The awkward thing about this target site is that it asks for two kinds of chemistry at once. One side is a helix whose exposed face carries a greasy stripe of leucine, valine and isoleucine, with charged and polar residues around it. Next to it runs a loop with two neighbouring acids, which also has backbone groups a binder could hydrogen-bond to. A binder has to cover the grease without burying charges that go unpaired. Here the binder is a nanobody, so the work falls mostly to its three CDR loops, with some help from the framework.

The target is a DUF4160 domain-containing protein from Hyphomicrobiales: MHYIHHASAGHSRMPRIATLRSGAAIYVYADDHAPPHFHVRGARSNAQIRIEDLQVMRGFVLKADLVEAIEFAVANSDLLDTKWREFNERD

The nanobody at the start: EVQLVESGGGLVQPGGSLRLSCVGSGRSISDYLMGWYRQAPGQEPEFLARIYTAGSTYYADSVKGRFTISRDLAKSTVYLQMDYLKPEDTAVYYCNALLVSTLDNAWGQGTQVTVSS

The predicted pose of the binder on its target:
């Protein structure tokens, strides 16, 4: 069992990457499970989006939040991948 | 709204190369996130590569170093150069266009690639 000491927004200073116009936010957490992904969190959205193909892996996301999250990911193509590696693939 | 037609598939021996083409019509591909996927029978589609509207690229780990996505906007064409092909690369290959502002997708009909000795 892998212990969870670097994950979760509730346990550390937030790895918030961006706040979207809809009010939802983009997060990349430390010590998160593969495959590489980011989170979209808002009042009615809580989903994980795979960085590789930009598909929703888990959770629920309003279309408006998803459109803005994908627009962010496209505009910041390197940032999310870099943050995932920084937070989850460090040695 | 954009229509996509793939070509360039075929039978190739292991270690060989193929270049797939995807021609877009009806609308300029310059506004789309373009990508390549493949699907073997009985499996879910597998993401391979995408090229962003600004021209940067992203690859799945399984093909990084062997496959190269590129495009020629004047010809409204996206390419997938596939090198060092293996039997495991056998699949139908699909081109995809994603209009990010709406999340609308267009898909081509697919082109068969068979890697066999």

Numbers simply count along each chain as shown. Nobody has measured binding for any of these designs: the structures and the verdicts are all computed predictions. The starting nanobody has no pose the model is sure of, so its contacts can't be read at first. Each trial mutates the best design so far, which to begin with is the start itself.

Trial 1 combines Y52K in CDR2 with S101Y in CDR3. What Y52 and S101 touch beforehand is unknown. Swap in both and the binder is predicted to end up a weaker binder, so the start stays the best design so far. The new pose is no more trustworthy, so no contact explains the drop, and the pair can't be split from this trial alone.

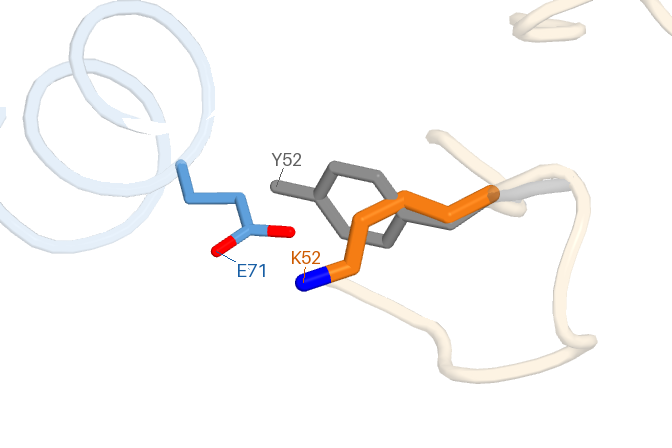
Y52K near target residue E71, with the old side chain in gray, the new one in orange and the target's residues in blue; the old binder is laid onto the new pose. Throughout, dashed lines are the polar contacts of just the one model drawn; the description keeps to bonds found in a majority of the models.

Trial 2 makes S101Y alone, putting a large aromatic ring where a small serine sits in CDR3. Again the serine's contacts are unknown. S101Y on the target: probable impairment, by prediction, and the start stands. With nothing else changed, the tyrosine itself carries the blame this time. Its bulk may be hard to fit, though without a reliable pose that is only a guess.

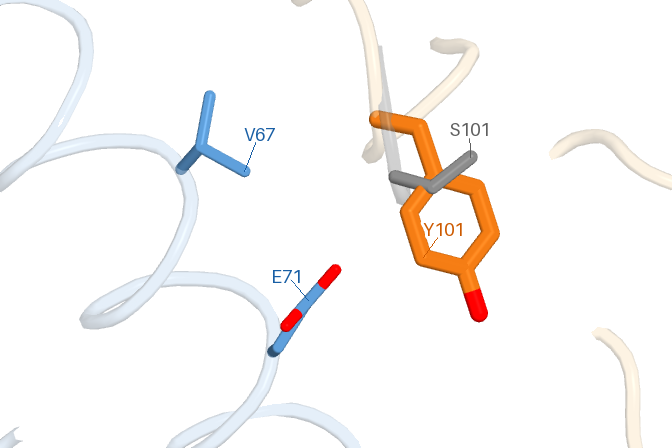
S101Y near target residues V67 and E71.

Trial 3 takes R50N in CDR2 together with V100M and L103W in CDR3. None of the three old residues has a readable contact. Predicted binding affinity following the trio turns out lower, and the start is kept. R50N gives up a positive charge close to an acidic target, which could hurt, but the two CDR3 mutations are just as open to suspicion.

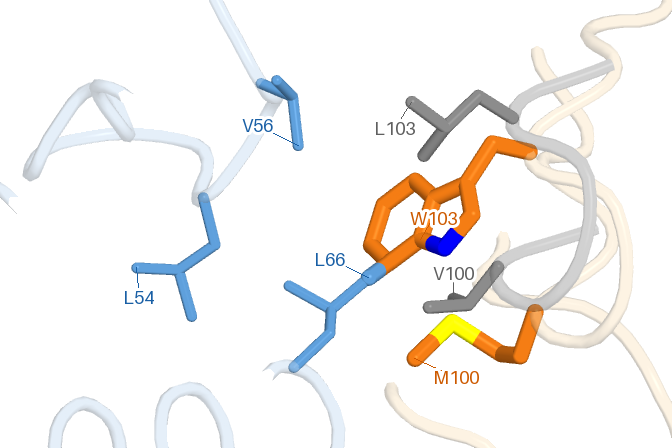
L103W and V100M near target residues L54, V56 and L66, with the old binder laid onto the new pose.

Trial 4 brings R50N back, now with S101N and T102D in CDR3. The old contacts are still unreadable. The triple mutant vs. the best design so far: weaker, by prediction, so nothing carries forward. This version removes a positive charge and adds a negative one, a doubtful trade against a target with acids in its loop. Which mutation matters most stays open.

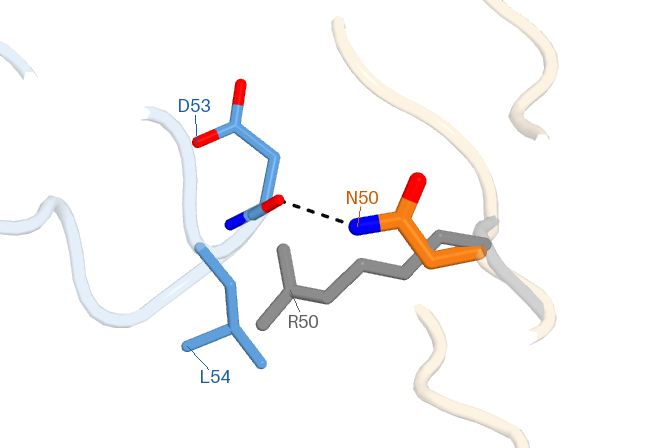
R50N near target residues D53 and L54, with the old binder laid onto the new pose.

Trial 5 stays within CDR2: R50Y and Y58M, both at residues whose contacts can't yet be seen. Swap in the pair and the model expects a weaker binder; the start remains the reference. The arginine's charge is gone again, and so is the hydroxyl of Y58. Either loss could matter, and the pose is too uncertain to choose between them.

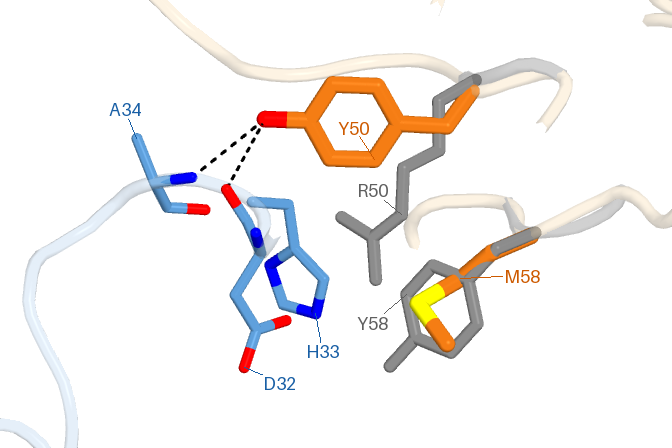
R50Y and Y58M near target residues D32, H33 and A34, with the old binder laid onto the new pose.

Trial 6 changes three neighbours in CDR3: S101Y, T102D and L103I. No earlier contacts are available for any of them. The trio on the target: probable impairment, as predicted, and the start holds. S101Y is already predicted to weaken binding by itself, so it may account for this result too. What T102D and L103I add can't be told.

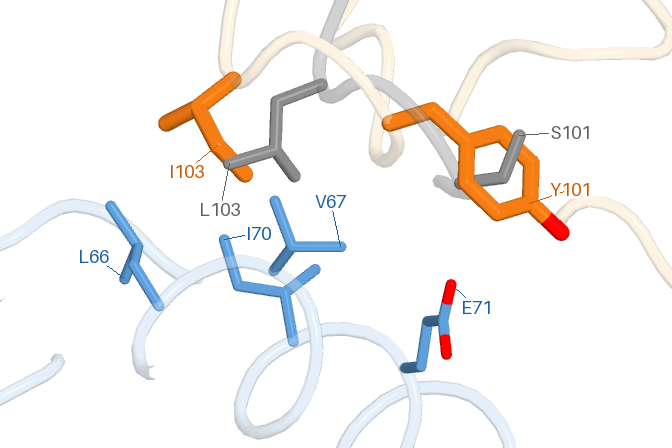
L103I and S101Y near target residues L66, V67, I70 and E71.

Trial 7 spreads its mutations out: S30G in CDR1, with S101R and N105Q in CDR3. All three old residues lack a dependable pose. Predicted binding affinity following this set turns out higher, so all three mutations carry forward into a new best design so far. Now some contacts can be read. R101 lies at the edge of reach of the target's V67 and E71, while G30 and Q105 have no lasting contact. A positive charge near E71 is a plausible help, but the touch is faint and the three mutations were never separated.

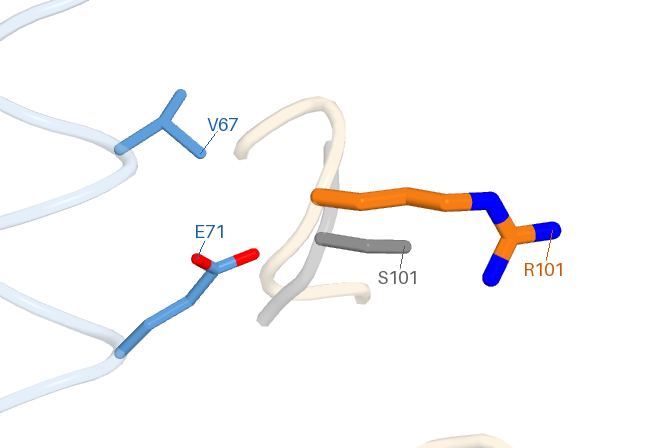
S101R near target residues V67 and E71.

Trial 8 pairs T102R with L103I in CDR3. In the best design so far, the backbone of T102 hydrogen-bonds to the target's K63, and L103 packs against L66 and V67. T102R plus L103I vs. the best design so far: far weaker, by prediction, so both are dropped. The confident pose disappears with them. One likely problem is that R102 brings a positive charge towards K63, which is also positive. L103I is a subtler change of shape, and its share is unknown.

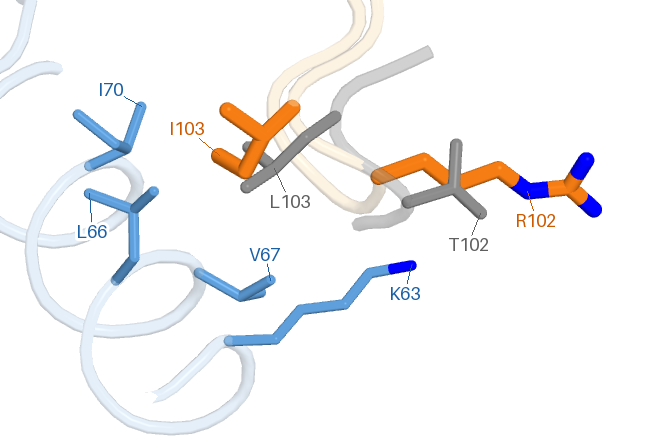
L103I and T102R near target residues K63, L66, V67 and I70.

Trial 9 combines A54S in CDR2 with L98F in CDR3. Neither old residue holds a steady contact with the target. Swap in both and the binder is predicted to end up a stronger binder; the two mutations carry forward. F98 now packs on I70 of the target helix, and L103 gains contact with K63. S54 still touches nothing, so the larger, aromatic F98 looks like the likelier contributor, though the pair was not tested apart.

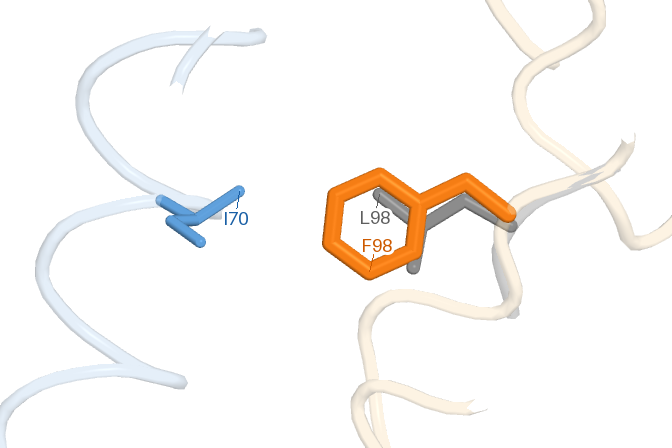
L98F near target residue I70.

Trial 10 is a single mutation, Y52S in CDR2. Y52 is packed against V74 and S77 on the target helix, so this removes a ring that is in contact. Y52S on the target: probable improvement, and a large one in the prediction, so it joins the best design so far. S52 merely grazes V74, and V100 lets go of E71. In exchange, L33 from CDR1 packs on V74 and R50 hydrogen-bonds to S77. The likely reason is room: a smaller residue at 52 lets two neighbours reach the helix.

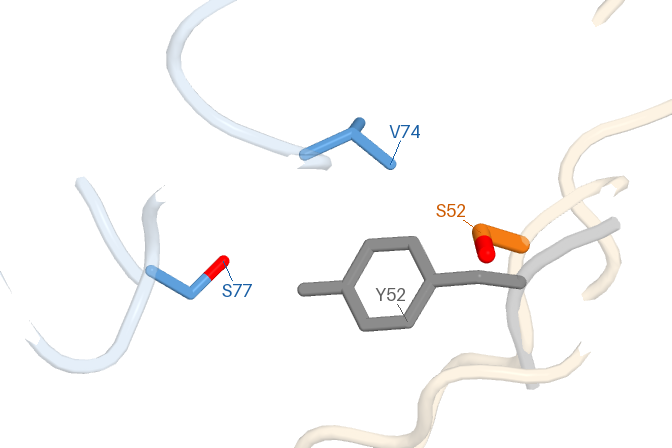
Y52S near target residues V74 and S77.

Trial 11 tries F98T in CDR3, where F98 packs on the target's I70. Predicted binding affinity following F98T turns out lower, and F98 stays. T98 has no steady contact. Y37 also loses D53 and L103 loses K63, while the backbone of T102 picks up a hydrogen bond to K63. A small, partly polar threonine probably can't replace the greasy surface that the phenyl ring lays on I70.

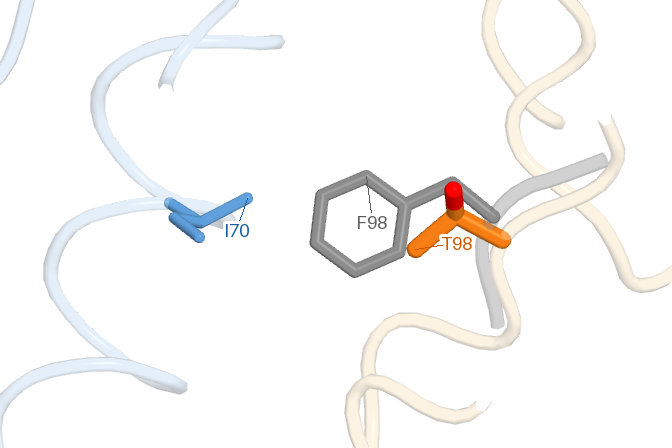
F98T near target residue I70.

Trial 12 makes Y58N in CDR2. Y58 packs on the target's E52, S77 and D81, and also hydrogen-bonds to D81. Y58N vs. the best design so far: far weaker, by prediction, so Y58 is kept. N58 only brushes those three residues. Y37 loses its packing on D53, and R50 loses its hydrogen bond to the backbone of I51. The binder shifts to new contacts with E52 through A60 and D61, but D61 brings its negative charge near another one. Asparagine is probably too small to do the tyrosine's job.

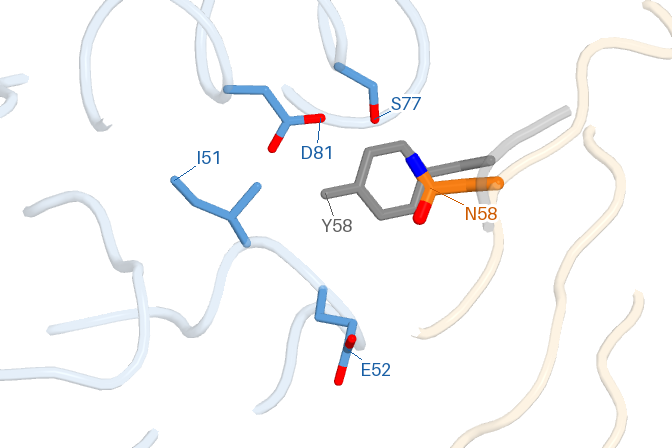
Y58N near target residues I51, E52, S77 and D81.

Trial 13 is L103E in CDR3. L103 packs on the target's K63, L66 and V67. Swap in the glutamate and the model expects a much weaker binder; L103 stays. E103 keeps only L66, and despite its negative charge it shows no contact with K63. L33 comes off V74 and F98 comes off I70. New contacts from S52, V100 and Q105 don't make up for this in the prediction. A charged side chain is a poor match for a greasy patch, which is the likely cause.

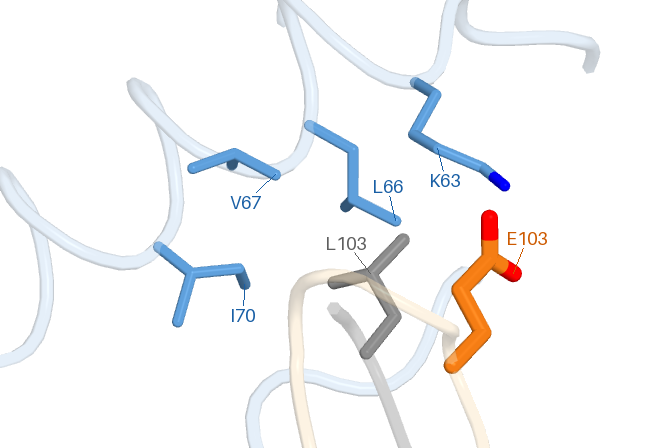
L103E near target residues K63, L66, V67 and I70.

Trial 14 puts Y58A in CDR2 together with V100L in CDR3. Y58 has the contacts described in trial 12, and V100 packs on I70. The pair on the target: probable impairment, predicted to be large, so neither mutation is kept. A58 reaches nothing, while L100 still packs on I70 and Q105 gains a hydrogen bond to Q55. The lost tyrosine contacts are the likelier problem, given what Y58N did alone, but V100L isn't cleared.

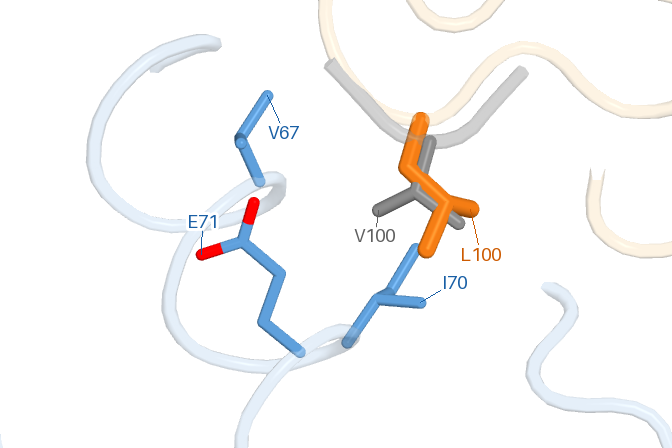
V100L near target residues V67, I70 and E71.

Trial 15 joins R50K in CDR2 to F98L in CDR3. R50 is busy: it hydrogen-bonds to the backbone of I51 and E52 and to S77, and packs on L54. F98 packs on I70. Predicted binding affinity following the two mutations turns out far lower, and both are rejected. No trustworthy pose remains, so the new contacts can't be read. Lysine keeps the positive charge but has fewer hydrogen-bonding groups than arginine, which may be part of the answer.

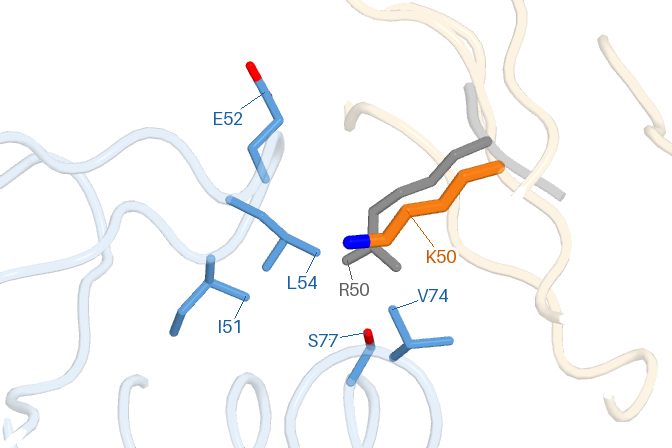
R50K near target residues I51, E52, L54, V74 and S77.

Trial 16 pairs R50K with T102V in CDR3. R50 has the same contacts as before, and T102 just skims K63. R50K plus T102V vs. the best design so far: far weaker, by prediction, and the best design is unchanged. This time the pose can be read. K50 packs on D53 and L54 but makes none of the arginine's hydrogen bonds, and V102 has no steady contact. L33 also loses V74, and Y58 loses its hydrogen bond to D81. The missing hydrogen bonds at 50 are a reasonable explanation, though T102V came along too.

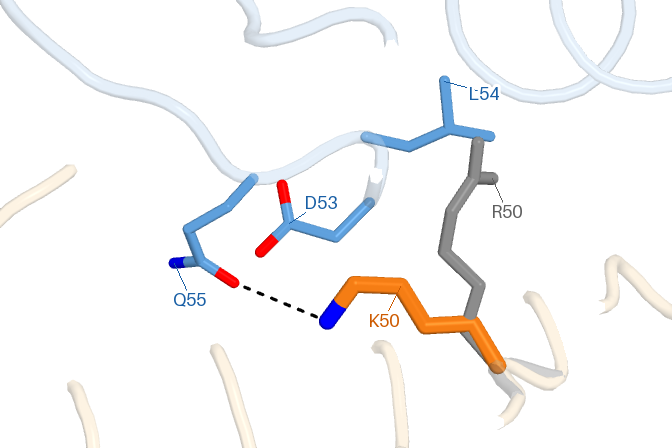
R50K near target residues D53, L54 and Q55, with the old binder laid onto the new pose.

The overall best is therefore the design from trial 10, the start plus S30G, S101R, N105Q, A54S, L98F and Y52S. It is predicted to bind far better than the start, and its modelled pose is confident.

The best design's sequence: EVQLVESGGGLVQPGGSLRLSCVGSGRSIGDYLMGWYRQAPGQEPEFLARISTSGSTYYADSVKGRFTISRDLAKSTVYLQMDYLKPEDTAVYYCNAFLVRTLDQAWGQGTQVTVSS

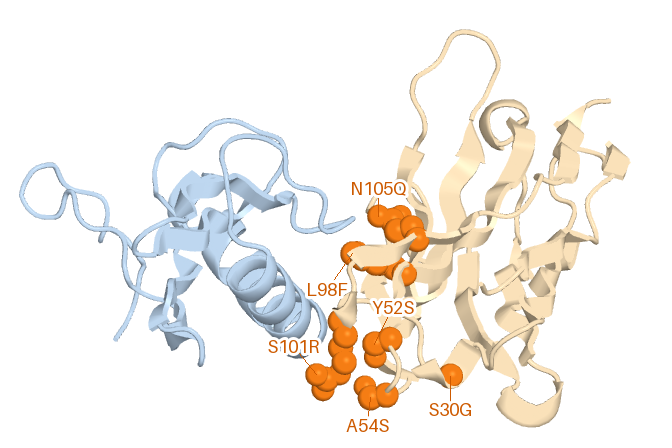
The whole final complex, with the target in pale blue, the binder in pale orange and the side chains that differ from the start as orange spheres.

So what does this target want from a binder? The predictions favor a greasy CDR3 surface against the helix. Position 98 does best with phenylalanine on I70. Position 103 wants leucine over K63, L66 and V67; glutamate is predicted to be costly there, and isoleucine and tryptophan appeared only in losing combinations. V100 also packs on I70, and its replacements, methionine and leucine, were never tested alone.

In CDR2, keep R50 for its hydrogen bonds to the loop backbone and S77. Asparagine, tyrosine and lysine all sat in weaker designs, though always with other mutations. Keep Y58 too, as a ring that also hydrogen-bonds to D81: asparagine alone is predicted to be much worse, and alanine and methionine lost in company. At 52, small beats large, since serine appears to give L33 and R50 room to work.

Around the edge, Y37 and F47 pack on the acidic loop and D61 forms a salt bridge with R85, while K64 sits near R85 with the same charge, a possible spot to improve. Avoid tyrosine at 101. Arginine there came with a gain, but its own share is unproven. Be wary of changing T102 as well: aspartate, arginine and valine all turned up in weaker designs, never alone.